# Substitutions in a minibinder designed against the protease Prp

The starting design was a 71-residue minibinder of three helices, modelled against the ribosomal processing cysteine protease Prp from Veillonellaceae. The target sequence may represent one domain of that protein.

Target sequence: MITVETWSKPEAFISKFRITGHAEAEDEQLGYDLVCASVSSIALTAAFGIKNVLHKQGVYKSDSGYLLVDLGKESDSYTEVIIQTMLNGLTEVQKQFPERIIMKNHRR

Starting design: SPLSDEEKIAILINNARAALEAIREKFGDREGAARRLLEALERIAREAEGRSPEDVMEEIFRLLREVIEAQ

A model of the two together, with the target as the first chain:
Amino acid sequence: MITVETWSKPEAFISKFRITGHAEAEDEQLGYDLVCASVSSIALTAAFGIKNVLHKQGVYKSDSGYLLVDLGKESDSYTEVIIQTMLNGLTEVQKQFPERIIMKNHRR
Amino acid sequence: SPLSDEEKIAILINNARAALEAIREKFGDREGAARRLLEALERIAREAEGRSPEDVMEEIFRLLREVIEAQ
């Protein structure tokens, strides 16, 4: 089970996202399943764009099956484009494998 | 029929390419960071022959994690 979490204040840009569970192999014969690989590629590339192309300061923590990006006050319309593009890609994976991905939107 | 490991690697590279190209189109890539990352990913994929598919995919993800964590 892959969990995709986002945080934003109401009517504000997403300031933080966390993705977990995207390195768990469901089929030992494959060693690394397609859903986990797709999620890893989409999420890590989004983090790269925010950090290395937009040059945003923040917390960037990653490990096998764990990614956290916390932009704090650095979020803006440019980071929102990258994050919404990421979420759109993850939603497309979820449509094909609905039992594999849970989306949680923390709006407070 | 399940996808081959080569097809999985190709899908992973294509996803990254599409995202990096979209970033370059929208925001530019004056320092060439996105281009260099894509070139490194494609090199790993080309050199994958004869290696364990699991090791190749892990190398690709390790590269991505290292790039986002570097100063």
């Amino acid at each position: 089970m892959i969990t995709v979490e986002t945080w934003s204040k109401p009517e504000a840009f997403i300031s933080k996202f966390r993705i977990t569970g995207h390195a768990e192999a469901e089929d030992e014969q494959l060693g690394y399943d397609l859903v986990c690989a797709s999620v890893s590629s989409i999420a890590l590339t989004a983090a790269f764009g925010i950090k290395n192309v937009l040059h945003k300061q923040g917390v960037y923590k990653s490990d096998s099956g764990y990614l956290l990006v916390d932009l704090g006050k650095e979020s803006d319309s440019y980071t929102e484009v990258i994050i919404q593009t990421m979420l759109n890609g993850l939603t497309e994976v979820q449509k094909q494998f609905p039992e594999r991905i849970i989306m949680k939107n923390h709006r407070r | 029929s399940p996808l081959s490991d080569e097809e999985k690697i190709a899908i992973l590279i294509n996803n990254a390419r599409a995202a990096l190209e979209a970033i370059r189109e929208k925001f530019g890539d004056r320092e060439g960071a996105a281009r260099r990352l894509l070139e490194a990913l494609e090199r790993i994929a080309r050199e994958a022959e004869g290696r364990s598919p699991e090791d190749v995919m892990e190398e690709i993800f390790r590269l991505l994690r290292e790039v986002i964590e570097a100063q």

The binder's first helix ran across the target from Leu30 and Leu34, past Ser41 and Thr45, to a hydrophobic patch around Leu54 and Ile82. Its second helix rested on target Phe48, while its third covered Leu44 and Phe48 and reached a strand bearing Ser62 and Asp63.

All structures and effects on binding were computed, and none was confirmed by experiment. Each mutant was built on, and compared with, the best design up to that point, called the baseline.

## 1. Glu69Gln

The Glu69Gln substitution greatly improved predicted binding. Near the end of the binder's third helix, glutamate had formed a hydrogen bond with target Ser62. Glutamine packed against target Lys61 and Ser62 and bonded to the Ser62 backbone, while binder Phe61 gained contact with target Glu24 and Ser41. A neutral amide may have suited this strand because it can lie against a surface without the cost of stripping water from a charge. This mutant became the baseline.

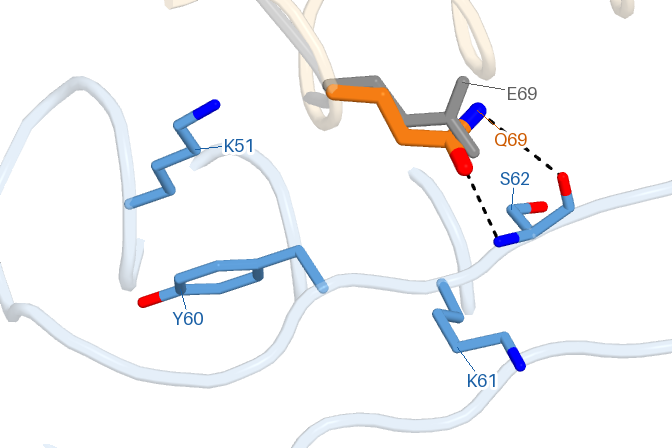
Glu69Gln beside target Lys51, Tyr60, Lys61 and Ser62, with the old side chain in gray, the new one in orange and target residues in blue. In every panel, a dashed line is a polar contact in that particular model; the text goes by what most predictions agree on, which may be fewer bonds.

## 2. Phe27Val

Phe27Val was predicted to strengthen binding by a large margin. In the first helix, valine touched the same target residues as phenylalanine had: Leu54, Tyr78, Val81 and Ile82. Further along the binder, Leu3 reached target Leu34, Asn15 reached Ile42, and Lys8 hydrogen-bonded to the backbone of Tyr32. The smaller hydrophobic group perhaps let the whole helix settle closer. The baseline now carried Glu69Gln/Phe27Val.

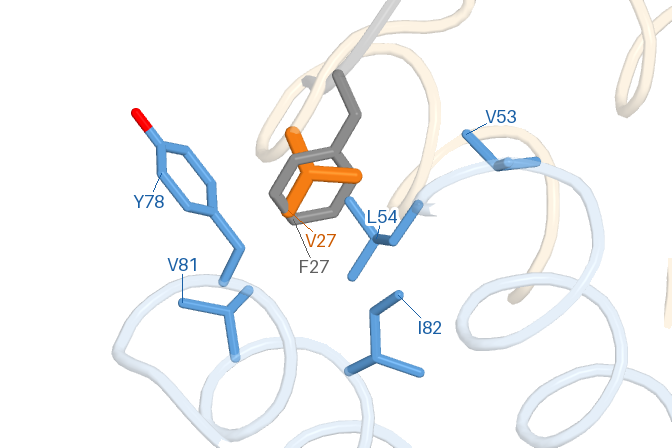
Phe27Val among target Val53, Leu54, Tyr78, Val81 and Ile82.

## 3. Arg65Asn

With Arg65Asn, predicted binding was reduced. The arginine, in the third helix, had lain across target Leu44, Ser62 and Asp63, whereas asparagine made only a hydrogen bond to Ser62. Binder Gln69 also lost its hold on that serine. The short, neutral side chain probably lacked both the reach and the charge to complement Asp63, and the substitution was discarded.

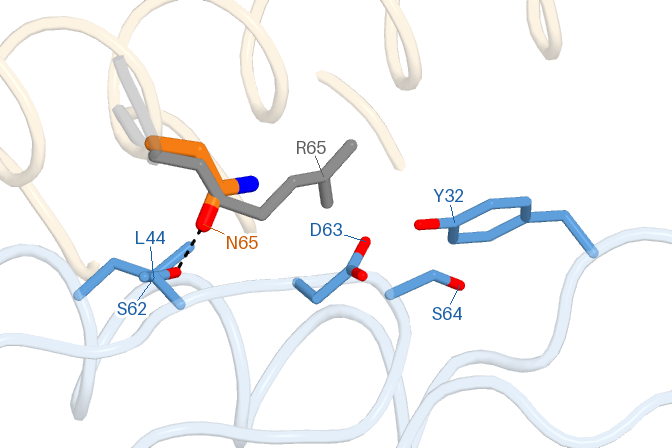
Arg65Asn with target Leu44, Ser62, Asp63 and Ser64.

## 4. Leu37Ile

Leu37Ile was predicted to weaken binding and was not retained. Both isomers packed from the second helix onto target Phe48. Elsewhere, binder Phe61 gained target Leu44, but Lys8 and Asn15 lost their contacts with target Tyr32 and Ile42. Isoleucine branches next to the backbone, which may have disturbed the packing of the binder's helices.

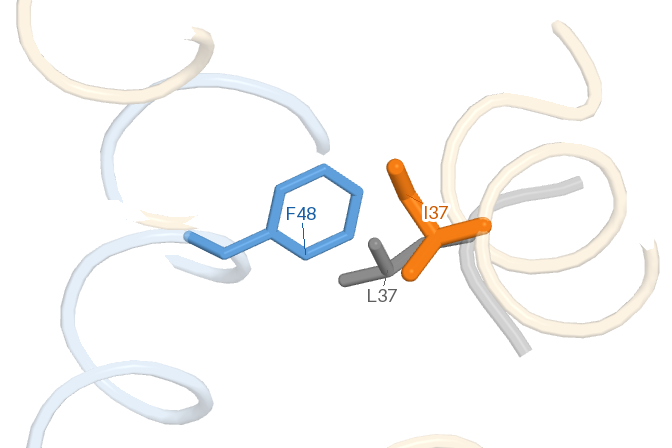
Leu37Ile next to target Phe48.

## 5. Leu20Tyr

Predicted binding was sharply reduced by Leu20Tyr, which was rejected. The leucine had sat in the first helix against target Thr45 and Phe48. The mutant could not be placed reliably on the target, so its contacts were unknown. Plausibly, the site had no room for a large ring with a polar hydroxyl.

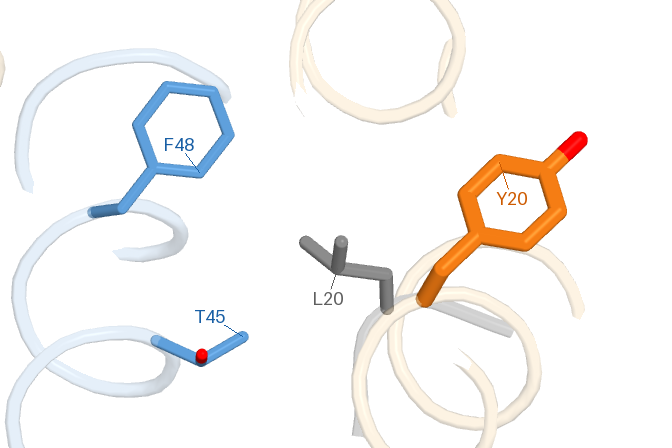
Leu20Tyr with target Thr45 and Phe48.

## 6. Ala16Ile

Ala16Ile improved predicted binding. Alanine had only grazed target Thr45, whereas isoleucine extended from the first helix to pack against Ser41. Binder Ile23 gained contact with target Thr45, although Asn15 lost Ile42. The larger side chain appeared to fill space left open above a small target residue. It was carried forward, making the baseline Glu69Gln/Phe27Val/Ala16Ile.

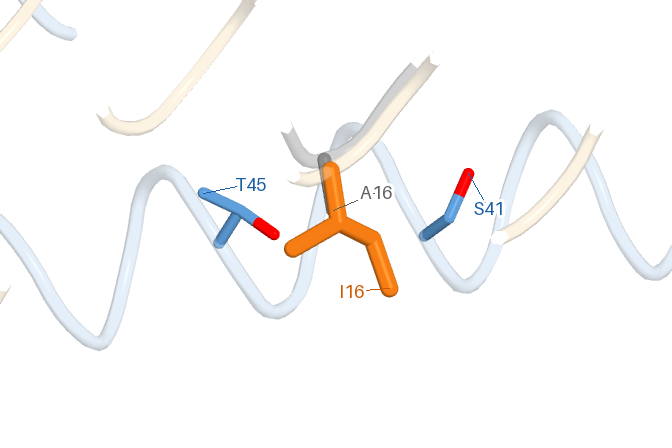
Ala16Ile beside target Ser41 and Thr45.

## 7. Ile11Val

After Ile11Val, predicted binding was essentially unchanged. By this stage the isoleucine, early in the first helix, only brushed target Leu34, and valine made no consistent contact. There was apparently little to lose here, and the baseline stood.

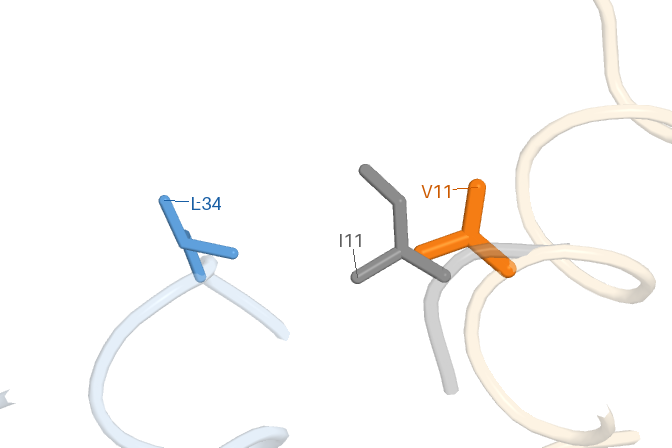
Ile11Val near target Leu34.

## 8. Gln69Arg

The Gln69Arg mutant was predicted to bind more weakly and was set aside. Residue 69 still bonded to the backbone of target Ser62, and its own backbone now bonded to Lys51, but the glutamine's packing on Lys61 and Ser62 disappeared. A positive charge near these target lysines may have been unfavorable. Since glutamate had also done worse than glutamine, the position seemed to prefer no charge at all.

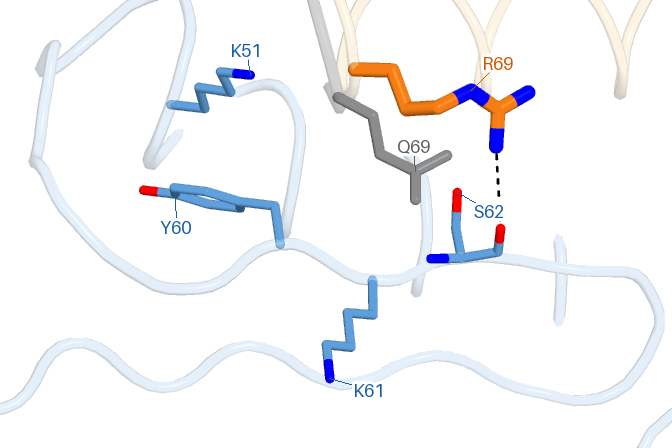
Gln69Arg with target Lys51, Tyr60, Lys61 and Ser62.

## 9. Gly28Ile

Gly28Ile reduced predicted binding. In the loop after the first helix, neither residue did more than skim target Val53. However, binder Ile23 lost target Gly49 and Val53, and Val27 lost Ile82, although Ala33 gained Asn52. Glycine permits backbone angles that isoleucine resists, so the turn may have shifted the end of the helix. Glycine was kept.

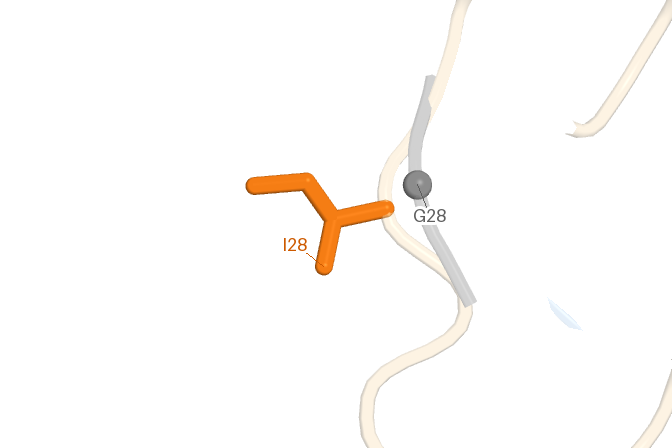
Gly28Ile, with no target residue close enough to be drawn.

## 10. Ala34Val

Ala34Val made no appreciable difference to predicted binding and was not adopted. Valine, like alanine, made only glancing contact from the second helix with target Phe48 and Val53, and binder Ile23 lost target Ile82. The added bulk found no new surface to cover.

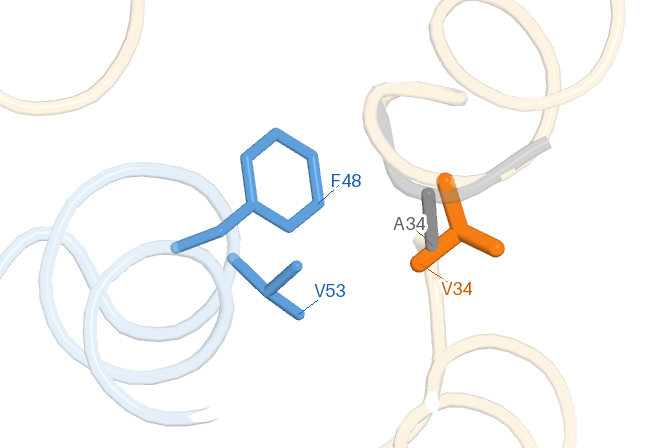
Ala34Val near target Phe48 and Val53.

## 11. Leu12Ala

Predicted binding stayed about level with Leu12Ala. Leucine had packed from the first helix onto target Ser41, while alanine met that residue through a backbone hydrogen bond. Binder Lys8 gained target Tyr32, and binder Glu54 came near the similarly charged target Glu28. These changes may have been minor or may have cancelled out. The baseline kept leucine.

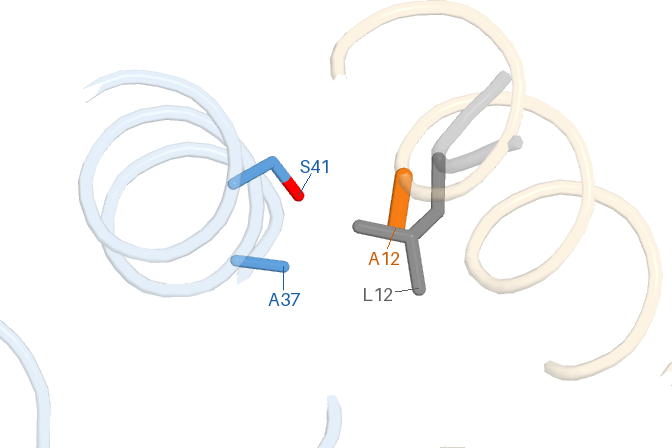
Leu12Ala beside target Ala37 and Ser41.

## 12. Leu3Gln

Leu3Gln left predicted binding much as it was. The leucine, in the binder's N-terminal loop, had been only marginally in touch with target Leu34, and glutamine found no regular partner. The position seemed too peripheral for polarity to matter, and the substitution was dropped.

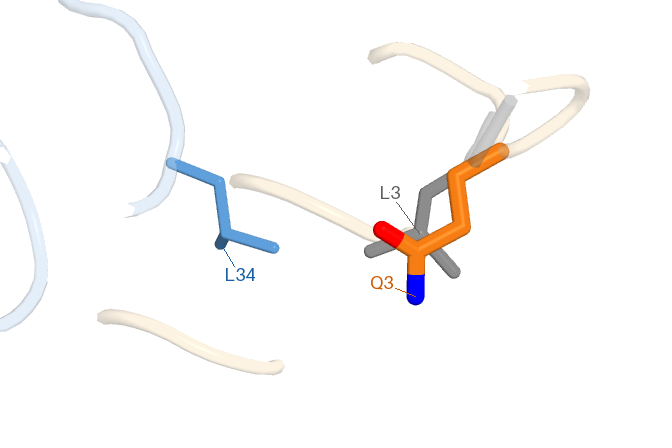
Leu3Gln near target Leu34.

## 13. Ala19Ser

For Ala19Ser, predicted binding was effectively unchanged. Both small side chains packed from the first helix onto target Thr45, and binder Lys8 gained target Tyr32. The added hydroxyl formed no hydrogen bond to the target, which may explain the lack of benefit. Alanine remained in place.

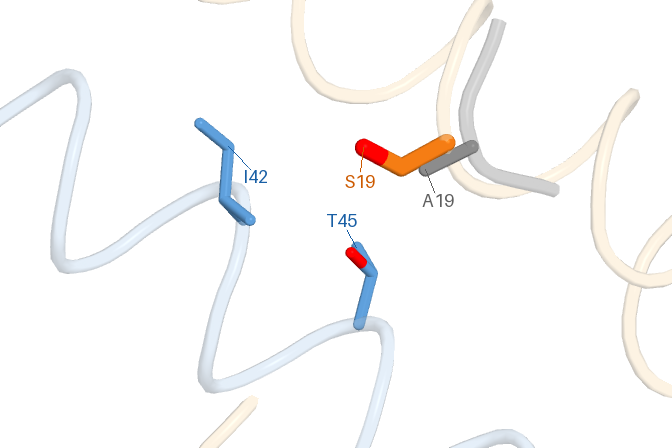
Ala19Ser with target Ile42 and Thr45.

## 14. Leu64Trp

Leu64Trp was predicted to weaken binding severely and was discarded. Leucine had packed from the third helix onto target Leu44, and tryptophan spread further, onto Thr45 and Phe48. Binder Leu12 also gained target Leu34, Ala37 and Ser38. The wider contact did not explain the result. One possibility was that the bulky indole strained an already well-filled interface.

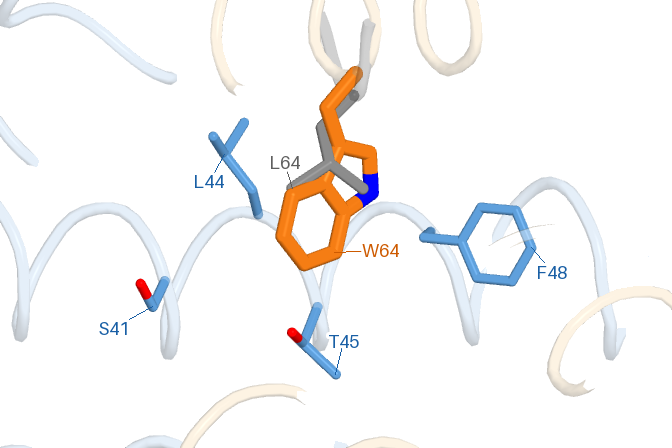
Leu64Trp among target Ser41, Leu44, Thr45 and Phe48.

## 15. Leu37Val

With Leu37Val, predicted binding fell, so leucine was retained. Valine still touched target Phe48. In the third helix, Ile68 gained target Leu44 and Tyr60, while Gln69 lost Lys61. Valine and isoleucine both branch at the β-carbon and favor helices less than leucine does, so their shared decline suggested that shape mattered here as well as hydrophobicity.

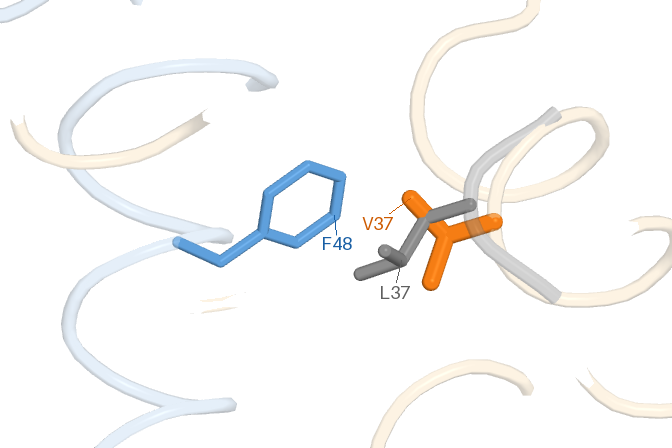
Leu37Val next to target Phe48.

## 16. Arg65Tyr

Arg65Tyr reduced predicted binding and was not carried forward. Tyrosine preserved the packing on target Leu44, Ser62 and Asp63 and added a hydrogen bond to the Asp63 backbone. Among shifts elsewhere, binder Ile23 lost target Thr45 and Gly49, and Gln69 lost Lys61. Both tyrosine and asparagine removed the positive charge near Asp63, a plausible common cause, although no salt bridge had been identified.

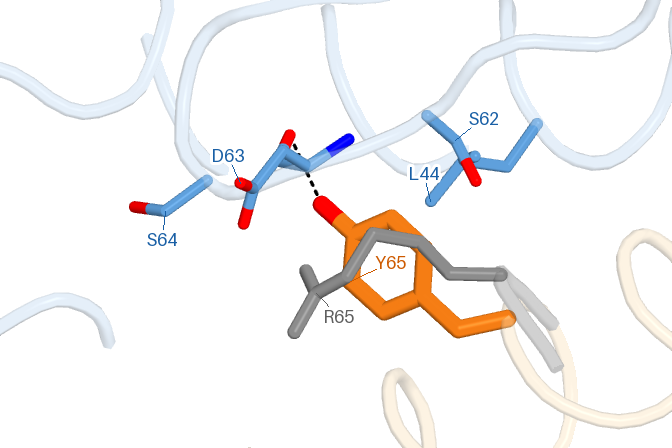
Arg65Tyr with target Leu44, Ser62, Asp63 and Ser64.

## 17. Gln69Leu

Gln69Leu had no clear effect on predicted binding, and glutamine stayed. Leucine gave up the hydrogen bond to target Ser62 and packed on Tyr60 and Lys61, while binder Ile68 gained target Leu44 and Tyr60. Hydrophobic contact apparently made up for the lost bond, consistent with a preference for uncharged residues at this position.

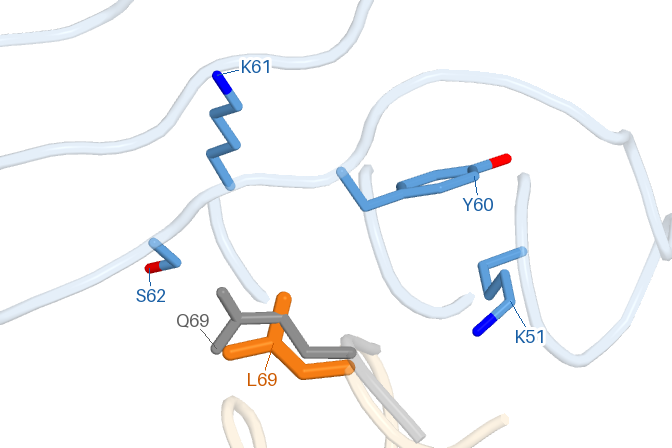
Gln69Leu beside target Lys51, Tyr60, Lys61 and Ser62.

## 18. Asp29Glu

The Asp29Glu substitution was predicted to weaken binding and was rejected. Aspartate, in the loop after the first helix, had scarcely reached target Val53, whereas glutamate packed against it. That contact alone did not account for the loss. The longer side chain may have pressed a charge onto a hydrophobic surface, or supported the turn less well.

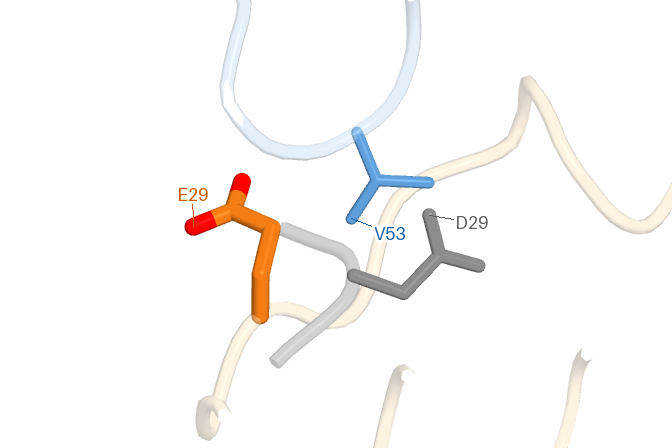
Asp29Glu near target Val53.

## The best design and what the target favored

The best design was Glu69Gln/Phe27Val/Ala16Ile. Its predicted binding was greatly improved over the starting design, and its interface was modelled with confidence.

Best design: SPLSDEEKIAILINNIRAALEAIREKVGDREGAARRLLEALERIAREAEGRSPEDVMEEIFRLLREVIQAQ

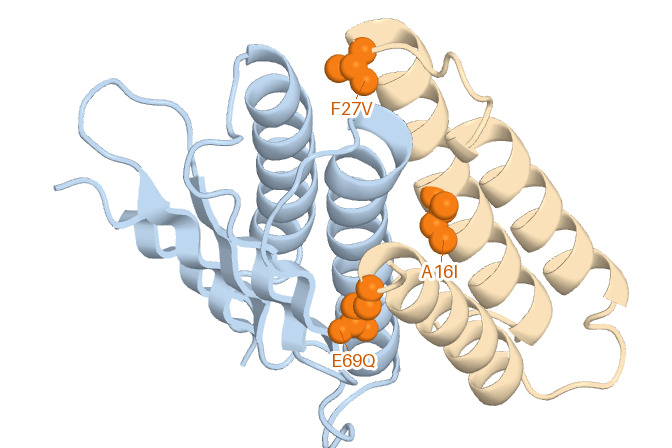
The whole final complex, with the target in pale blue, the binder in pale orange and the side chains that differ from the start as orange spheres.

The predictions favored a hydrophobic center fitted to target Leu44, Thr45 and Phe48, with leucine at binder positions 20, 37 and 64. Binder Phe61, Val67 and Ile68 also covered this region, although they were never varied. Along the first helix, the preferred side chains were isoleucine at position 16, against target Ser41, and a compact valine at position 27, against Leu54, Tyr78 and Ile82, with Ile23 bridging the surface between them.

Beside the target strand, the predictions favored a long, positively charged arginine at binder position 65 and an uncharged glutamine or leucine at 69. The binder's loop did best with Gly28 and Asp29. Binder positions 3, 11, 12, 19 and 34 tolerated the substitutions tried but gained nothing from them.

The features to avoid, by these predictions, were large aromatics at binder positions 20, 27 and 64, β-branching at 37, loss of arginine at 65, either charge at 69, and added bulk at 28 or 29. Side chains matched to the available space generally fared better than those that simply touched more of the target.